# Reading a minibinder's interface with a C6 domain

The starting design is a 90-residue minibinder that lays its fourth strand alongside a strand of its target, a C6 domain-containing protein from Mesorhabditis belari (possibly one domain of the full protein).

Target sequence: MAVAVETTAPCAQCSLDLPTVLTQLDSSYFVPFDNDNVIGYDVDGCAVRNLTCTSNRPNKIRPMIEFNNGTLGTLPGNLTTVTIQLVCNESGSWKMTLFGFTNQIDILSCFGDFSSIFP

Starting binder: DITRELLKEFKTKNDEGDLIEIKLYLLIREKTGKIMFEVEVIINGKSLKKIYAANEEAGLELLEEVKEVVEELPTIEDLFEFFGAPPFNN

This is the structural model for those sequences.
């Protein structure tokens, strides 16, 4: 096991149980993210995490990731997937920078199940 | 401070008479001059969803995709389920 100081910075230690991910109980279009993992640490030792949302109807309708239940908008992918990157901060919160804006992300939704539209 | 310029819009009514508006905007962040594009979905005057794109071509493709989705959703309940999930507290 690692000794002491490496990866002990607060921004290395954000919970993977956050942000809250909405499920099919919240909308029939929502699915779990295909990938959700810490992919490394940045130069300050802060955890960097990727999440991928995939459409089950590739080439018909692209997947989308929605942030904070829509208050921070929605990001569509290519025809198959969309991947976002979150960075852990010193307060233990996951943040994302999109188009020059950095925001705390509290809620995520993966729009990926389009069977009801394209059976 | 963001400047928002309407580039294109599409309006339609479904069989129940609901008015659906889909609008494409150019957004300019005044401090940096950075731009992005936004497709807004409005149903019966209520803004339900804003979807972002990095360039105009992607925004136009997104507008057409949203039009197709709207055509596949015959009732107001279907439209709200896709575009307007109820808000939840953080």

Binder strand 4 makes backbone hydrogen bonds with target T74. Helix 1 faces target R62, helix 2 meets a hydrophobic cluster around target Y29, and strands 2 and 3 reach target F99 and F101. All complexes here are computer models, so every outcome is a prediction rather than a measurement.

Each candidate mutates the current lead, the best binder so far. Mutated positions always belong to the binder, and mutations carry forward only when a candidate takes the lead.

## The paired strand and the helices

Problem: K50 bonds to target T74 through its backbone, and L62 rests against target P76. What does K50→L/L62→V do?

Solution: Predicted affinity rises sharply, and this becomes the current lead. Both contacts persist, while binder E68 gains a salt bridge to target K60 and binder E65 leaves target I61. Helix 1 may settle differently, but neither mutation can be credited alone.

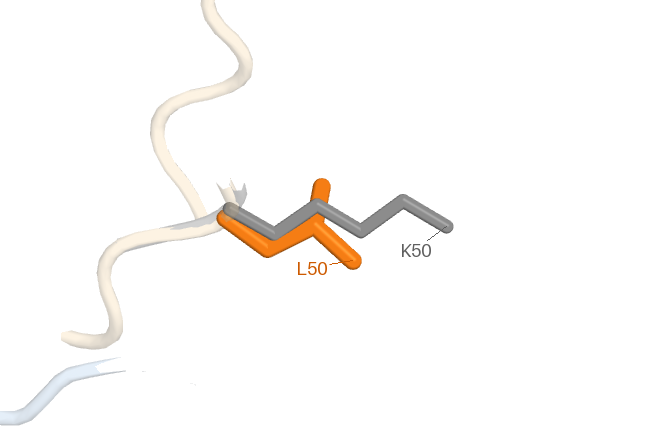
K50→L, with no target residue near enough to draw; close-ups show old side chains gray, new ones orange and target residues blue. Only one of the repeated predictions is pictured each time, with dashes for its possible hydrogen bonds; some don't hold up in repeat predictions, and the text doesn't count them.

Problem: E65 holds target R62 by a salt bridge and a hydrogen bond to its backbone. E68 pairs with target K60 and touches F118. How does E65→W/E68→W fare?

Solution: It ranks far lower, with no reliable placement on the target. Bulky, neutral tryptophans probably cannot replace acids facing a positive patch.

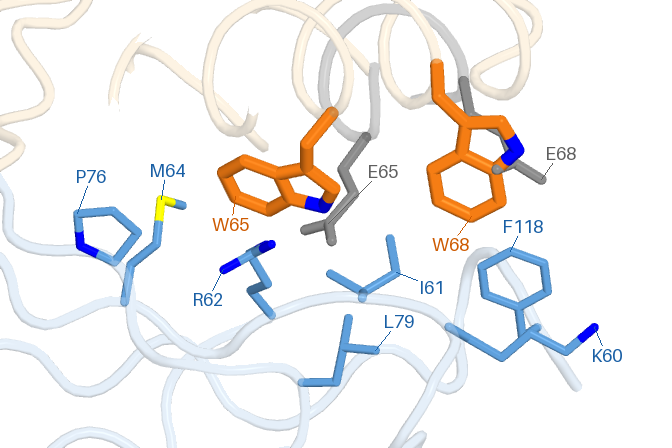
E65→W/E68→W near target K60, R62 and F118.

Problem: I2 touches target F99 and F101, and L73 touches target I117. What follows from I2→L/L73→K?

Solution: The candidate is expected to be a much weaker binder, and its pose is uncertain. Charge at a hydrophobic contact is a plausible cause, though the altered branching at position 2 may contribute.

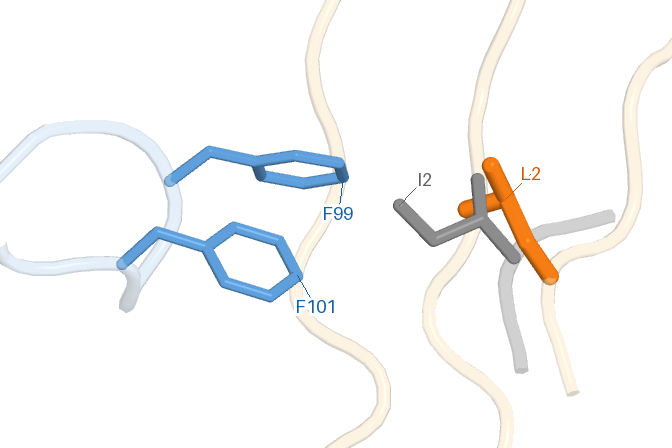
I2→L, overlaid on the earlier pose, beside target F99 and F101.

Problem: F82 nestles among target Y29, I61, M64, F114 and I117, the last shared with binder L73. What about L73→Q/F82→A?

Solution: Predicted affinity falls steeply, and no dependable complex emerges. Alanine likely leaves the ring's space empty, while glutamine makes a neighboring contact polar.

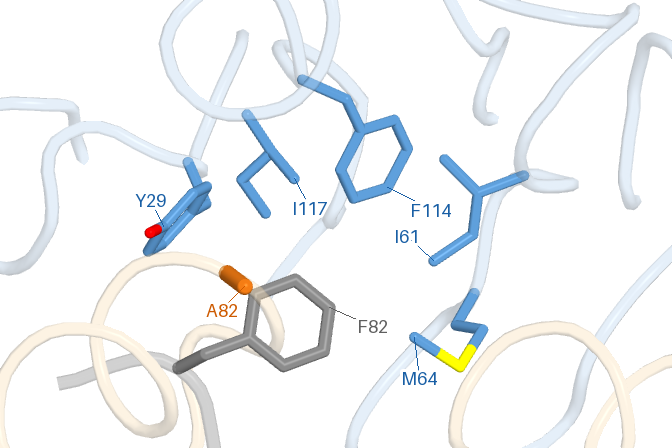
F82→A, overlaid on the earlier pose, among target Y29, I61, M64, F114 and I117.

Problem: I51 lies against target M64, T74 and P76, and E61 forms a salt bridge with target R62. What comes of I51→V/E61→N?

Solution: The predicted effect is strongly negative. Valine keeps the same partners, but asparagine only grazes R62. The lost charge pair may be responsible, perhaps together with looser packing by the smaller valine.

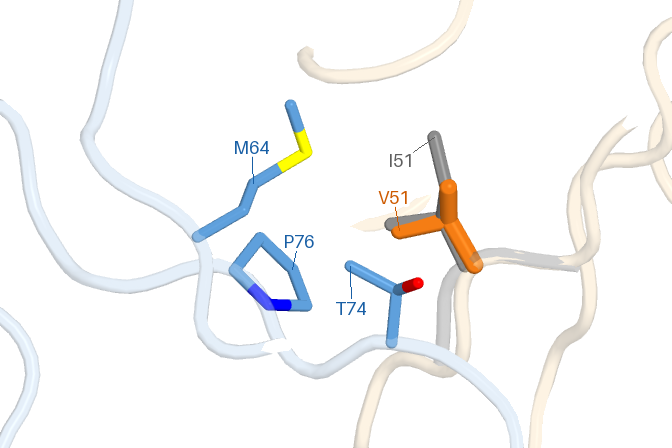
I51→V beside target M64, T74 and P76.

Problem: I51 covers target M64, T74 and P76, and F82 occupies the hydrophobic cluster. Where does I51→Y/F82→G rank?

Solution: Far lower, without a trustworthy pose. Glycine removes the side chain and may loosen helix 2, and tyrosine could crowd the paired strands.

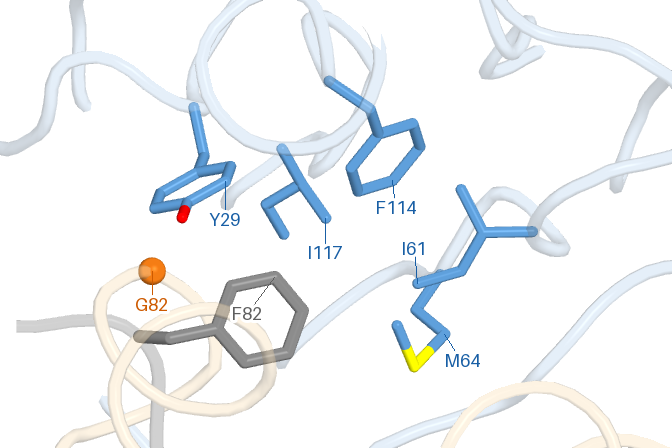
F82→G among target Y29, I61, M64, F114 and I117.

Problem: M36 touches target L98 and F99, while F82 sits in the cluster around target Y29. What happens with M36→F/F82→I?

Solution: Predicted affinity decreases greatly, and the binder's position is unresolved. Branched isoleucine may fit poorly where a flat ring sat, although this pair alone cannot separate the two mutations.

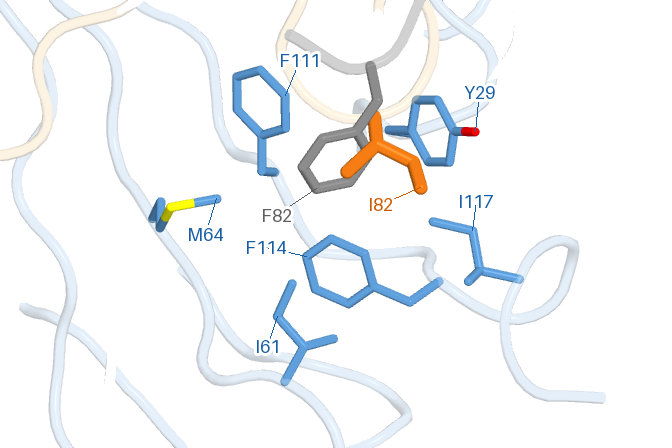
F82→I, overlaid on the earlier pose, near target Y29, M64, F111 and F114.

Problem: L50 bonds to target T74 through its backbone, and loop residue P87 has no lasting target contact. How does L50→D/P87→V compare?

Solution: It is expected to be a weaker binder. The backbone bond survives and V87 finds no regular partner, so the contacts do not explain the drop.

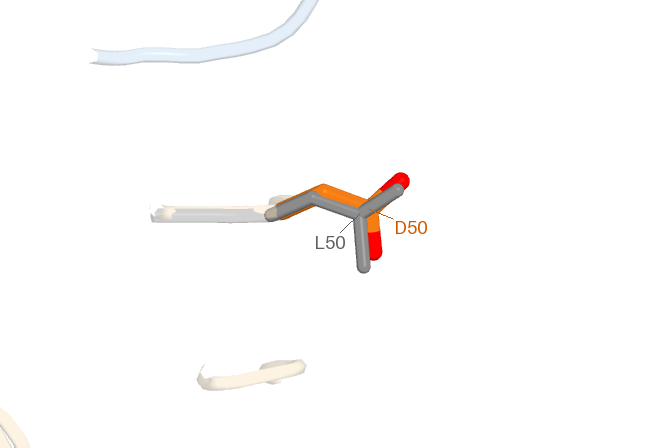
L50→D, with no target residue close enough to show.

Problem: Y52 leans on target G73 and shares a backbone bond with target T74. V62 meets target P76. What does Y52→S/V62→Y bring?

Solution: Predicted affinity falls a long way, with no credible pose. Serine may give up packing along the strand, while tyrosine may be too large beside P76.

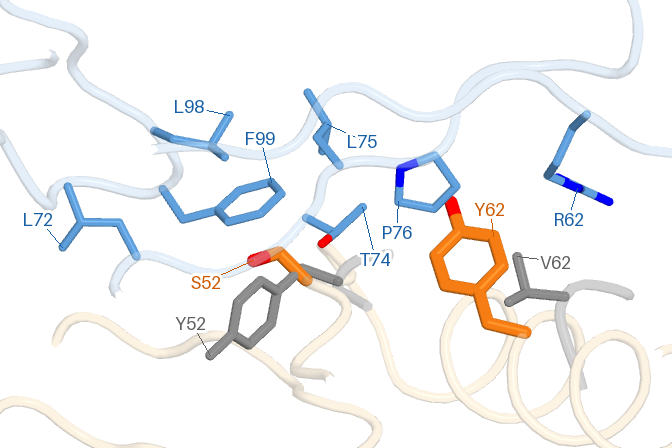
Y52→S/V62→Y near target T74, P76 and F99.

## Around target F99, R62 and I117

Problem: M36 contacts target L98 and F99, and E72 rests on target I117 and F118. What is the effect of M36→F/E72→A?

Solution: Predicted affinity is about unchanged, so the current lead stays. F36 meets target F99 and F101, and binder A54 also reaches F99. However, A72 scarcely reaches I117, and binder E68 loses target K60 and F118. Gains and losses may cancel.

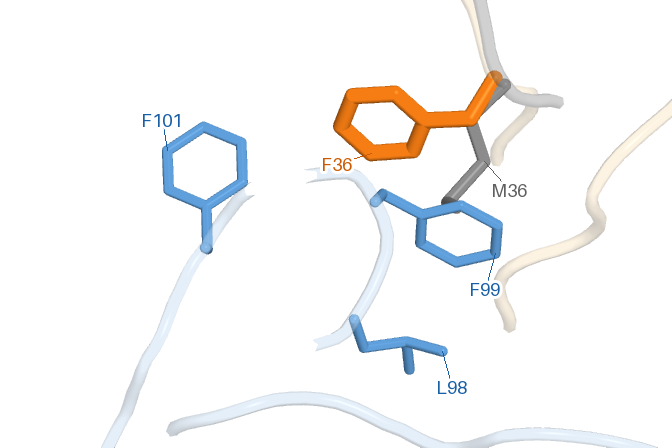
M36→F beside target L98, F99 and F101.

Problem: L27 touches target F99, and E61 pairs with the charge of target R62. How does L27→F/E61→S do?

Solution: It ranks lower. F27 makes no consistent target contact, S61 offers R62 a hydrogen bond in place of the salt bridge, and binder E68 parts from target K60. Reduced packing and charge pairing could both matter.

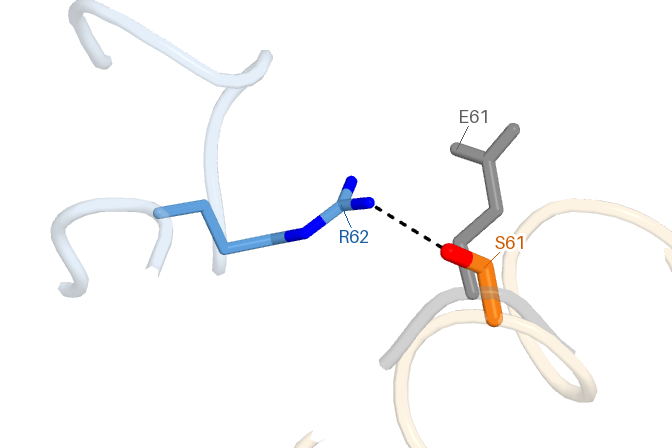
E61→S beside target R62.

Problem: R29 hydrogen-bonds to the backbone of target F99 and G100 and lies against F101. Y52 contacts target G73 and T74. What results from R29→M/Y52→H?

Solution: Predicted affinity decreases sharply, and the binder shifts. M29 retains only F101, and H52 only the backbone bond to T74. Binder I2 loses target F101, and binder F82 loses target I61. Methionine's inability to replace arginine's hydrogen bonds may help unseat the binder.

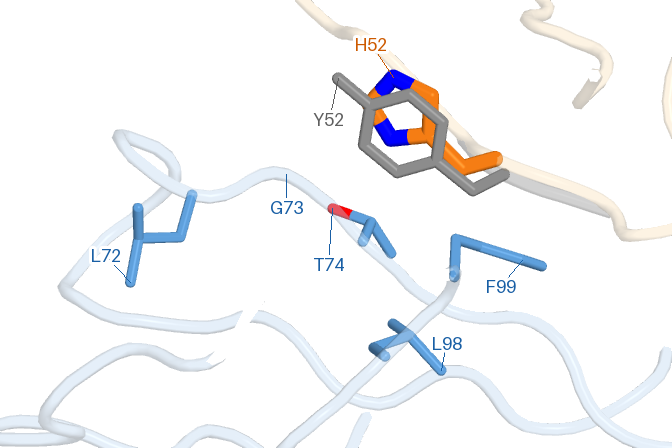
Y52→H near target G73, T74 and F99.

Problem: E65 engages both the side chain and backbone of target R62, and F82 fills the hydrophobic cluster. What about E65→D/F82→L?

Solution: A much weaker binder is expected. D65 keeps the salt bridge but loses the backbone bond, and L82 reaches only target Y29 and F111. Binder E68 and E72 lose target K60 and I117, respectively. Similar chemistry seems insufficient without the original reach.

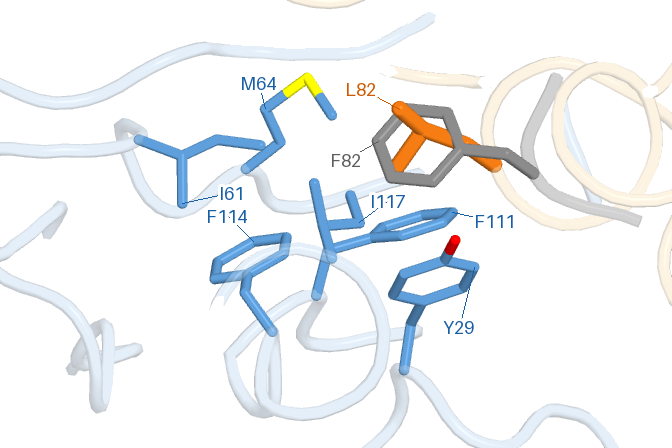
F82→L near target Y29, I61, F111 and F114.

Problem: I35 only brushes target F99, while E65 holds target R62. Where does I35→V/E65→Y land?

Solution: It ranks far lower and has no convincing placement. Losing the acid opposite R62 is the likelier cause, though it is not isolated.

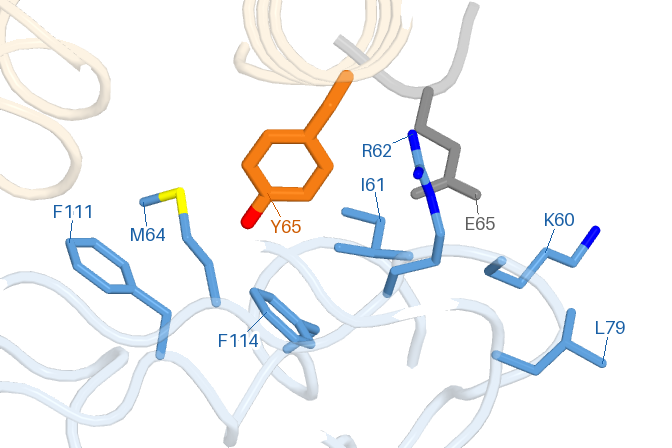
E65→Y near target K60, I61 and R62.

Problem: E68 pairs with target K60, and both E68 and V69 touch target F118. What does E68→F/V69→F change?

Solution: The predicted effect is heavily negative. F68 keeps F118 without the salt bridge, and F69 meets target I61 and I117. Binder A54 gains target F99, but binder E72 loses target I117 and F118. The rings may disturb how helix 1 sits.

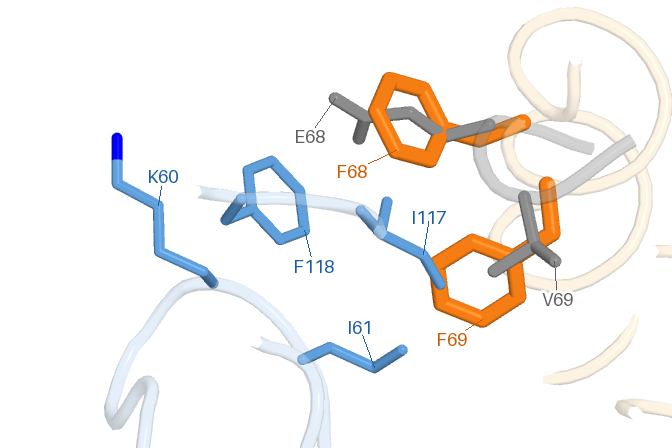
E68→F/V69→F beside target K60, I61, I117 and F118.

Problem: K34 skims target F99 and G100, and M36 touches target L98 and F99. How does K34→I/M36→F fare?

Solution: Predicted affinity increases, making this the current lead. I34, F36 and binder A54 all contact F99, and F36 adds target F101, although binder E68 loses its bridge to target K60. A more hydrophobic surface probably suits the two target rings. Since M36→F brought no gain with other partners, it cannot take sole credit.

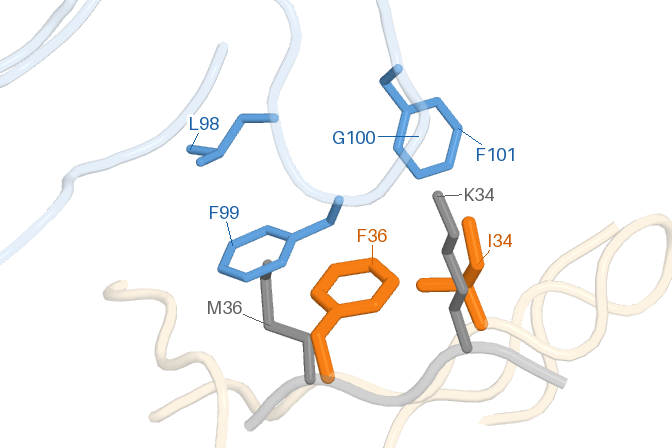
K34→I/M36→F beside target L98, F99, G100 and F101.

Problem: R29 now bonds to the backbone of target G100 and touches F101, while A58 has no regular target partner. What follows from R29→N/A58→L?

Solution: The predicted effect is positive, and the candidate becomes the current lead. N29 bonds to the backbone of target F99 and keeps F101, while L58 settles against target R62. Added packing with a hydrogen bond still on that loop plausibly explains the gain.

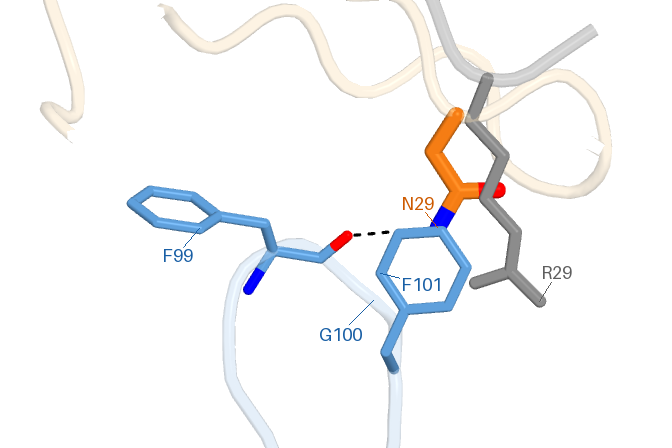
R29→N beside target F99, G100 and F101.

Problem: I34 rests on target F99, and V62 on target P76. What does I34→M/V62→T do?

Solution: Predicted affinity falls greatly, leaving the pose in doubt. Threonine puts a hydroxyl at a nonpolar contact, and flexible methionine may cover F99 less well.

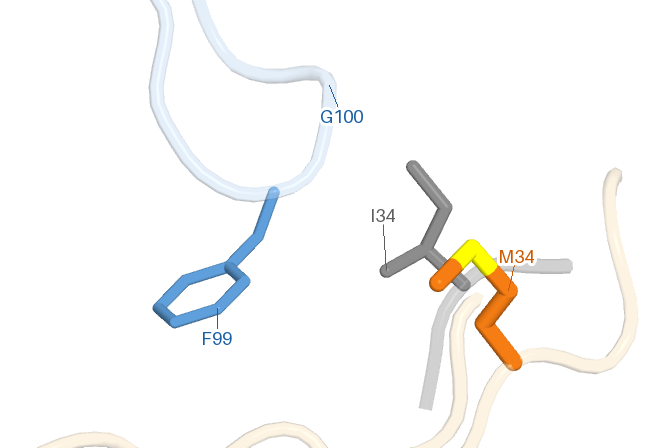
I34→M near target F99 and G100.

## The whole interface

The best design carries R29→N/K34→I/M36→F/K50→L/A58→L/L62→V. Its interface is modelled with confidence, and it is expected to be a far stronger binder than the start.

Final binder: DITRELLKEFKTKNDEGDLIEIKLYLLINEKTGIIFFEVEVIINGKSLKLIYAANEELGLEVLEEVKEVVEELPTIEDLFEFFGAPPFNN

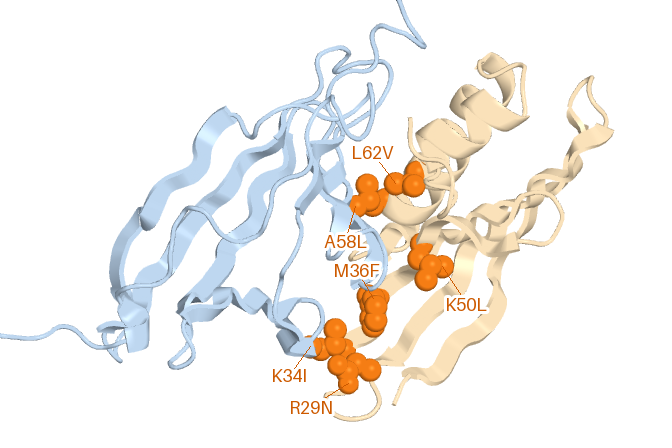
The final complex, with the target pale blue, the binder pale orange and side chains that differ from the start as orange spheres.

Because mutations came in pairs, preferences at single positions are inferences. The predictions favor a strand paired with target T74 through the backbones of binder L50 and Y52. Beside it, binder K49 pairs with target E66, and nonpolar I51 and V62 cover target P76.

Around target F99 and F101, they favor hydrophobic side chains at binder positions 2, 34 and 36, with a hydrogen-bond donor at 29. At target R62, they favor glutamates at 61 and 65, with leucine at 58 alongside. For the cluster around target Y29 and I117, they favor phenylalanine at 82 and leucine at 73. The salt bridge to target K60 appears dispensable.

The predictions argue against replacing binder F82, E61 or E65, placing polar side chains at 62 or 73, and adding aromatic rings at 62, 65, 68 or 69 on helix 1.